Design review: a helical minibinder against a transcobalamin-like domain

One acidic side chain stands out at this target site: a lone aspartate among aromatic, aliphatic and uncharged polar neighbors. The target is a transcobalamin-like C-terminal domain-containing protein from Paramuricea clavata, and the binder is a 76-residue helical minibinder. Every pose and every verdict below was computed by a structure prediction model; no assay has measured any of it.

Target sequence: MVAVSTISVSVELVFANYTNANFIPAMTLSVSEGTKAFEILEMASQQNPCYRFQFQTFSIGRFITRICCLEQDPSADFYWLLYKNGQLSHLGVDVLTPANGDTITFKYQNV
Starting binder sequence: QKESEKEKKEFIARLNELFEFVEKNAGPEHAEEIRYFKALFKAAKTADNWKDIFASIFANLLLFLTPDQLEEFLKQ

Folding the sequences together gives this model.
């Protein structure tokens, strides 16, 4: 029998160029070790409507296209990008596996 | 630090070449993914971990090419 440890992970939303719009509280969640970023966002969405989201599924994984009220806008180069502990992630939401005490951030930004 | 900046410029140039190649040659079903990776590329240019992100983008873009297209790209 293998016990699965529970870890504490924080998730937050950042709206670049919207200083006053960054009032949505971060959430701290208790999750099983091995939980992916997508699942963490899904758990947050179940607890807070501002974390409700949409995504598209591609061959290489799922990409987040909308969180709360903000849809990606490719024509204006606005996207939801994933960060871990303040660093832009090279791993997508289906692969990134946060550790205990990590903060993941979904940032809506012009690129 | 001087060598790191040179390495970064060379990687950017290589990625620009690959983006141009995949935009021209990859099937239209990959267009949204390519656009997303271009956005990630733009964001990564000012990221401390740019090298890991550039490597990941490079590897993923290659997945959009057929073996023949990959061979063609590498011969350039």
């Amino acid at each position: 029998m293998v016990a699965v440890s529970t870890i504490s992970v924080s998730v937050e939303l950042v709206f670049a160029n919207y200083t006053n719009a960054n009032f949505i509280p971060a959430m701290t969640l208790s999750v099983s070790e091995g939980t992916k970023a997508f699942e963490i966002l899904e758990m947050a969405s179940q607890q807070n409507p501002c974390y409700r989201f949409q995504f598209q599924t591609f061959s290489i994984g799922r990409f987040i296209t909308r969180i709360c009220c903000l849809e990606q806008d490719p024509s204006a180069d606005f996207y939801w990008l994933l960060y871990k502990n303040g660093q832009l992630s090279h791993l997508g939401v289906d692969v990134l596996t946060p550790a205990n005490g990590d903060t993941i951030t979904f940032k809506y930004q012009n690129v | 630090q001087k060598e790191s900046e040179k390495e970064k410029k060379e990687f950017i140039a290589r990625l620009n070449e690959l983006f141009e190649f995949v935009e021209k040659n990859a099937g239209p079903e990959h267009a949204e993914e390519i656009r997303y990776f271009k956005a990630l590329f733009k964001a990564a240019k000012t990221a401390d971990n740019w090298k890991d992100i550039f490597a990941s983008i490079f590897a993923n873009l290659l997945l959009f090419l057929t073996p023949d297209q990959l061979e063609e790209f590498l011969k350039q």

That aspartate is D77 of the target. Around it lie strand residues such as F58, F63, Y79 and L81, and loop residues such as I60, Q87, L88 and H90. The starting binder had no confident predicted placement on the target, so it served as the first working design without a reliable contact map.

1. The first candidate carried Y36D/F37I, two neighboring replacements in the binder's helix 2. Predicted binding of the target deteriorated, and the working design stayed as it was. Neither version was placed confidently, so no contacts can be compared. Position 36 went from a large aromatic side chain to a small charged one, which may have cost the binder greasy surface, but the pair was not separated.

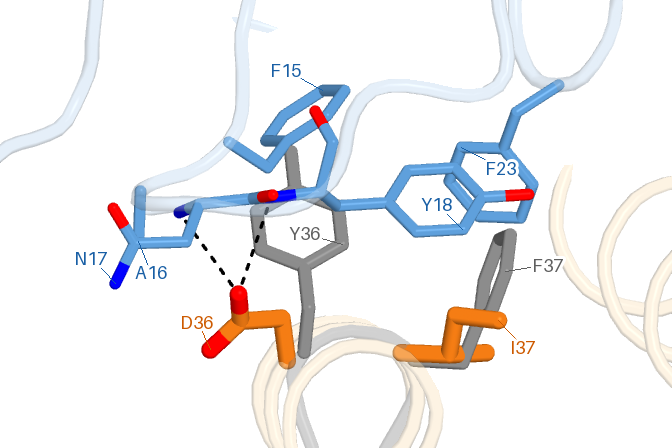
Close-up of Y36D/F37I, with the old side chains in gray, the new ones in orange and target residues F15, A16, N17, Y18 and F23 in blue. Each close-up shows one of several predicted models, with close polar atoms joined by dashes; a bond that most other predictions lack is treated as absent in the text.

2. The next candidate combined L40V/K42G in helix 2 with D48N in the loop that follows. The predicted consequence for complex formation with the target was a loss, and the replacements were dropped. Again there was no trustworthy pose before or after. Glycine generally weakens helices, so K42G may have contributed, though the three replacements were not tested apart.

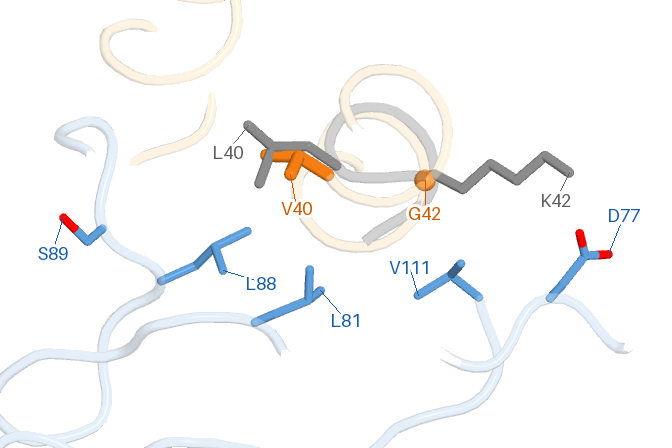
Close-up of L40V and K42G, with target residues D77, L81, L88, S89 and V111.

3. E32Y/R35A exchanged two charged helix 2 residues for an aromatic one and a small one. This variant probably bound the target about as well as the working design, by prediction, and it was not carried forward. With neither pose reliable, the contacts cannot say whether the two replacements were each neutral or offset one another.

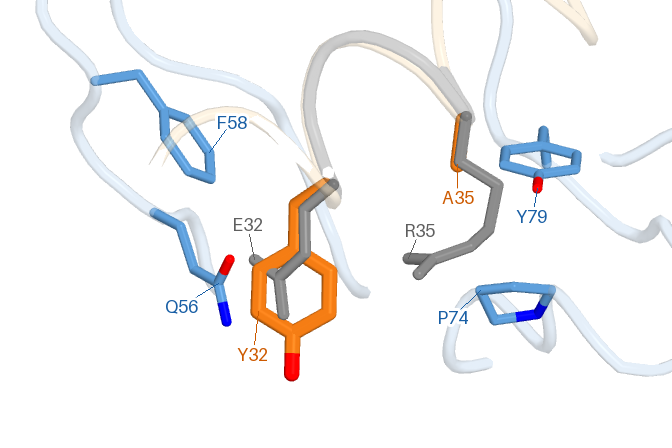
Close-up of E32Y/R35A, with target residues Q56, F58, P74 and Y79.

4. This candidate held E33I/L40K in helix 2 and I53F in helix 3. With them, the modelled complex seemed more loosely bound overall, and the working design was kept. The changes swapped a charge for a greasy side chain at 33 and did the reverse at 40. That exchange may have mismatched the surface, but no confident contacts exist to support the idea, and no single replacement can be blamed.

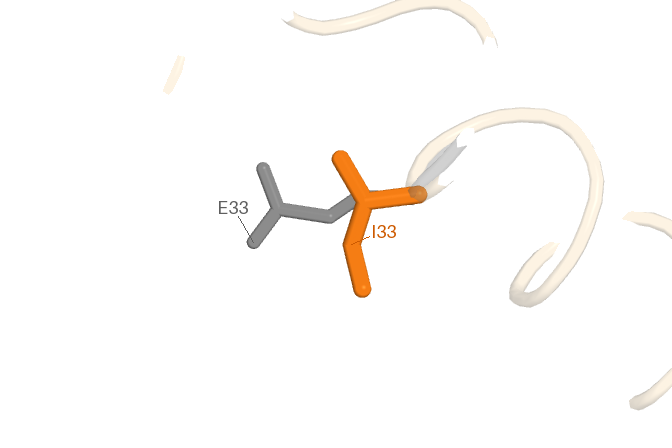
Close-up of E33I in helix 2 of the binder, with no target residue near enough to be drawn.

5. K38M in helix 2 was paired with L70A in helix 4. Once both were made, the binder was predicted to grip the target more tightly than the working design did, and the pair was carried forward. The binder now had a usable predicted pose, yet neither M38 nor A70 held a steady contact with the target. The interface contacts therefore do not explain the gain, and its source within the pair is unknown.

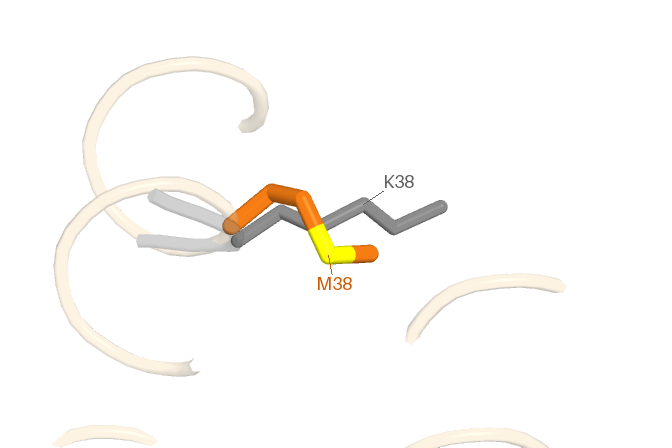
Close-up of K38M in helix 2 of the binder, with no target residue near enough to be drawn.

6. E33K reversed a charge in helix 2. Predicted binding deteriorated, and E33 was retained. In the working design, E33 packed against the target's F58; with lysine, the confident placement was lost. Since lysine is also long enough to pack, the reversed charge is the likelier cause, though this is an inference.

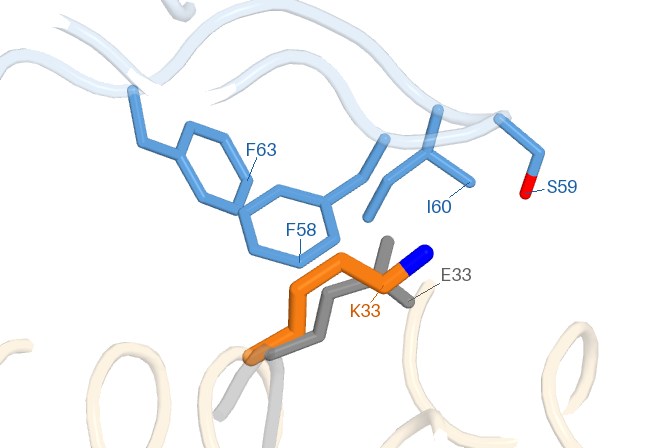
Close-up of E33K, with target residues F58, S59, I60 and F63.

7. F37L put a smaller, non-aromatic side chain one position along from Y36 in helix 2. The predicted consequence for complex formation was a gain, and L37 entered the working design. F37 had packed on the target's I60 and F63; L37 kept only I60. In exchange, the binder's E33 gained hydrogen bonds to the backbone of S59 and I60. The slimmer leucine may have given E33 room to settle there.

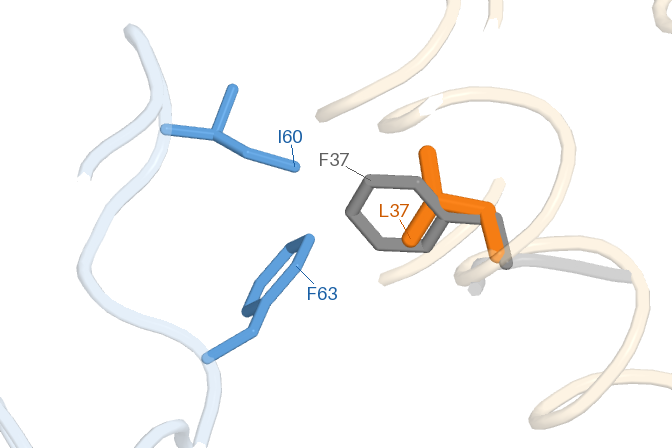
Close-up of F37L, with target residues I60 and F63.

8. E32G/Y36R/L37Y altered three helix 2 residues together. This variant probably bound the target far worse, by prediction, and was set aside. Beforehand, E32 hydrogen-bonded to Q56 and packed on F58, Y36 packed on F63 and L81, and L37 packed on I60. Afterwards no confident pose remained. Losing the tyrosine's aromatic surface to a charged arginine is one plausible contributor, but the three effects cannot be separated.

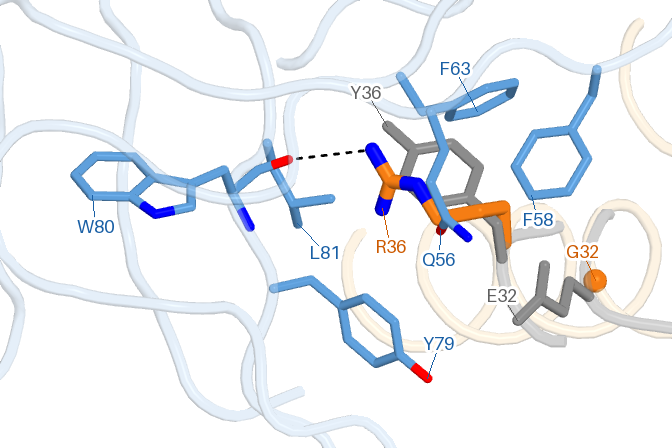
Close-up of E32G and Y36R, with target residues Q56, F58, F63, Y79, W80 and L81.

9. K2S in helix 1, L40Y in helix 2 and I53V in helix 3 were made together. The complex seemed more tightly bound overall in the model, and all three were carried forward. Position 2 had no steady target contact either way, and V53 kept the packing of I53 on L88 and H90. L40 had packed on L88; Y40 packed on L81 and L88 and hydrogen-bonded to the backbone of L82. E33 also gained packing on I60, and Y36 a hydrogen bond to Q56. Tyrosine offers both greasy surface and a polar group, which may suit this spot, though the trio was not split here.

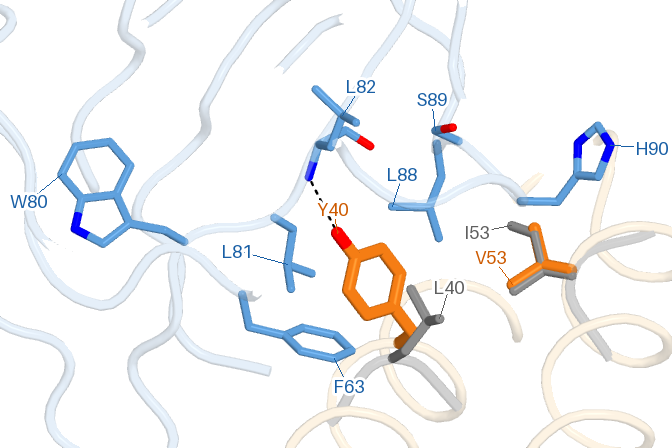
Close-up of L40Y and I53V, with target residues F63, W80, L81, L82, L88, S89 and H90.

10. D48E/N49S changed two neighbors in the loop between helices 2 and 3. Once they were made, the binder was expected to grip the target more tightly than the working design did, and both were kept. D48 had no steady contact, whereas E48 hydrogen-bonded to Q87. S49 retained N49's hydrogen bond to the backbone of L88 but gave up its packing on Q87, while A47 began to pack on L88. Glutamate's extra length may have let it reach Q87; the share owed to each replacement is unresolved.

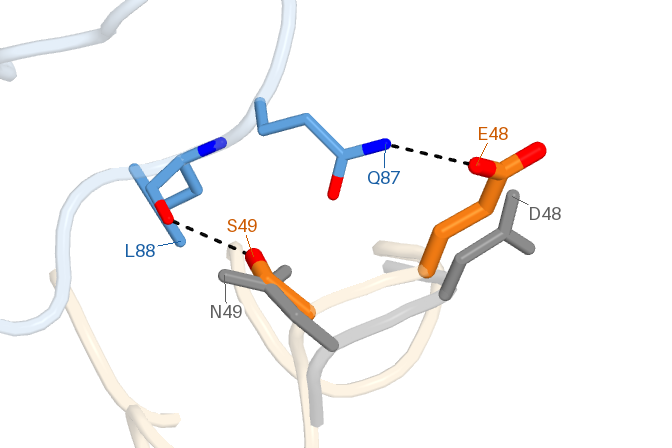
Close-up of D48E/N49S, with target residues Q87 and L88.

11. L37M/A43M placed two methionines in helix 2. Predicted binding deteriorated sharply, and the working design was unchanged. M37 packed on I60 and also F63, and M43 packed on L81, Q109 and V111, where A43 had made only marginal contact. A39 gained packing on V111, but Y36 lost its hydrogen bond to Q56. More packing with a poorer outcome is not fully explained by the contacts; the larger side chains may have crowded the fit.

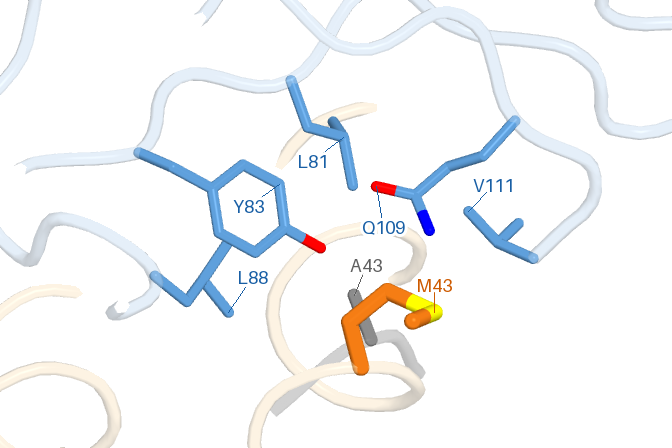
Close-up of A43M, with target residues L81, Y83, L88, Q109 and V111.

12. A39P/A43R in helix 2 was combined with S56E in helix 3. The predicted consequence for complex formation was a large loss, and none of the three was kept. A39 had packed on Y79, A43 had sat lightly near L81, L88, Q109 and V111, and S56 had packed on H90 and hydrogen-bonded to its backbone. No confident placement survived. Proline commonly disrupts helices, so A39P is a reasonable suspect, but not an isolated one.

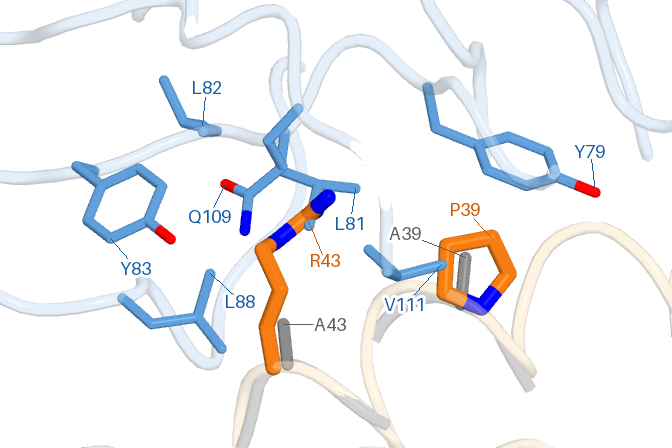
Close-up of A39P/A43R, with target residues Y79, L81, L82, Y83, L88, Q109 and V111.

13. Y40M was tested alone in helix 2. This variant probably bound the target worse, by prediction, so Y40 stayed. M40 still packed on L88 but lost the contact with L81 and the hydrogen bond to the backbone of L82; E33 also stopped packing on I60. Methionine is greasy but has no hydroxyl, which likely explains part of the loss.

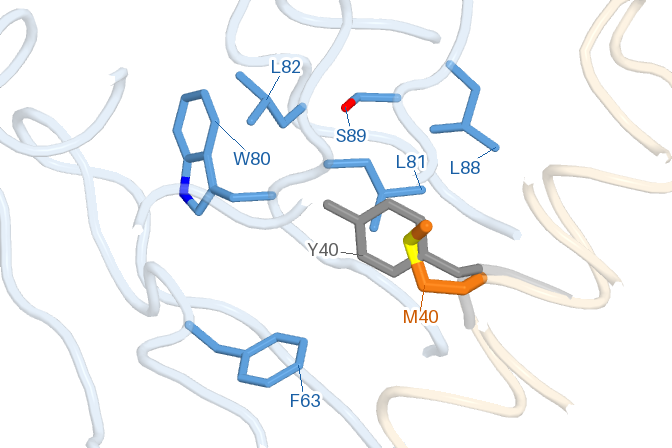
Close-up of Y40M, with target residues F63, W80, L81, L82, L88 and S89.

14. D52L, also alone, replaced an acid in helix 3 with a greasy residue of similar size. The modelled complex seemed far more loosely bound overall, and D52 was kept. D52 had packed on the target's H90; with leucine, the confident pose disappeared. A negative charge beside a histidine can be favorable, and leucine cannot supply one, which may account for the result.

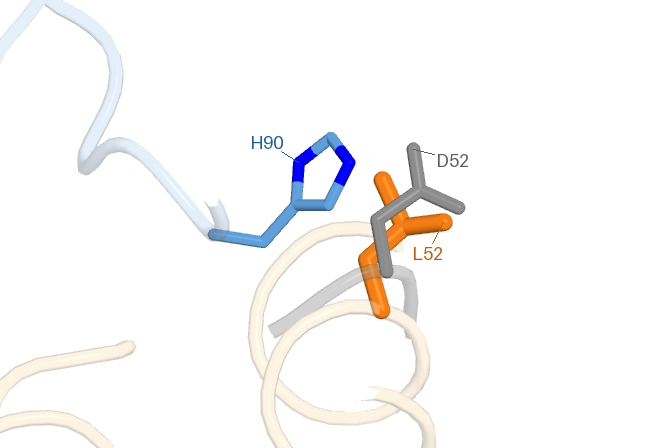
Close-up of D52L, with target residue H90.

15. L63K introduced a positive charge in helix 3. Once it was made, the binder was predicted to grip the target more tightly than the working design did, and K63 was carried forward. Both side chains touched I60 only marginally, so the contacts do not explain the gain. Lysine may simply be more comfortable than leucine at a position with so little burial against the target.

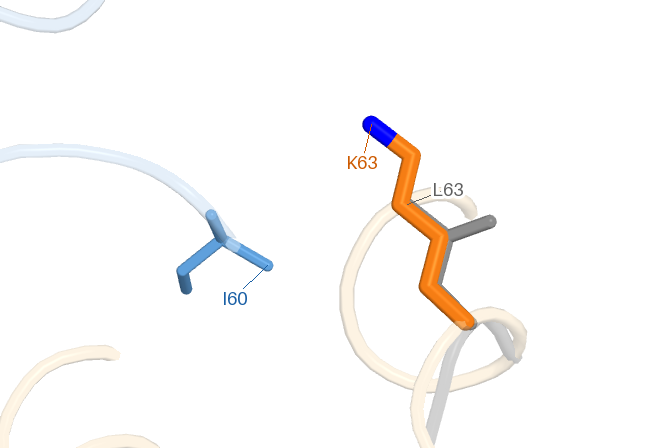
Close-up of L63K, with target residue I60.

16. N16D in helix 1, Y36M in helix 2 and D52P in helix 3 were made together. Predicted binding deteriorated, and the working design stood. Position 16 had no steady contact in either version, and P52 still packed on H90. M36 kept the tyrosine's packing on F58, F63, Q72 and Y79 but lost its hydrogen bonds to Q56 and Q72. E33 lost packing on I60, while S49 gained packing on Q87. Methionine cannot replace the tyrosine's hydroxyl, a likely but unisolated part of the loss.

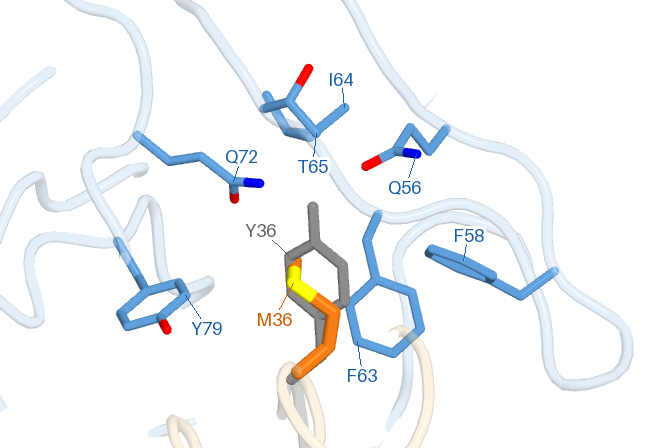
Close-up of Y36M, with target residues Q56, F58, F63, I64, T65, Q72 and Y79.

The best design overall was the one reached with L63K. It was predicted to bind far better than the starting binder, with a confident interface.

Final binder sequence: QSESEKEKKEFIARLNELFEFVEKNAGPEHAEEIRYLMAYFKAAKTAESWKDVFASIFANLLKFLTPDQAEEFLKQ

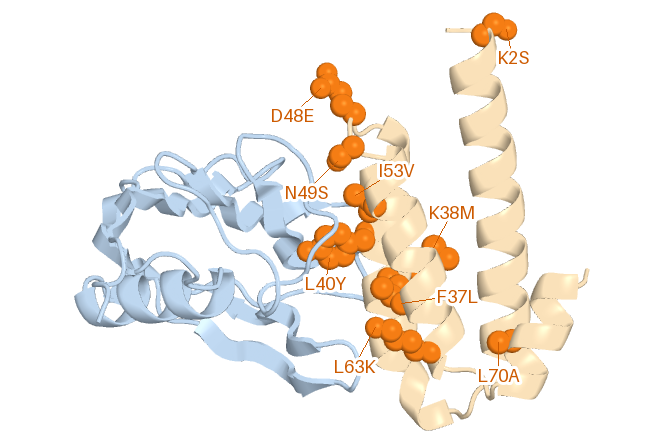
The whole final complex, with the target in pale blue, the binder in pale orange and the side chains that differ from the start as orange spheres.

What the predictions favored was a binder whose helix 2 carried most of the interface, supported by the following loop and helix 3. Position 33 wanted an acid: E33 hydrogen-bonded around S59 and I60, and lysine alone was worse. Position 36 favored tyrosine, which packed among F58, F63 and Y79 and hydrogen-bonded to Q56 and Q72; aspartate, arginine and methionine all accompanied losses, though always with other changes. Leucine at 37 beat phenylalanine directly, and tyrosine at 40 beat methionine directly, joining greasy contact with L81 and L88 to a hydrogen bond with the backbone of L82.

K42 formed a salt bridge with D77, the site's lone acid, and its only replacement, glycine, came within a losing group. In the loop, E48 and S49 served Q87 and the backbone of L88. In helix 3, an acid at 52 suited H90, with V53 and S56 packing alongside. The predictions advised against losing the acids at 33 and 52 or the tyrosine at 40. More tentatively, they also disfavored bulk at 43, proline at 39 and glutamate at 56, since those were only tried in combination.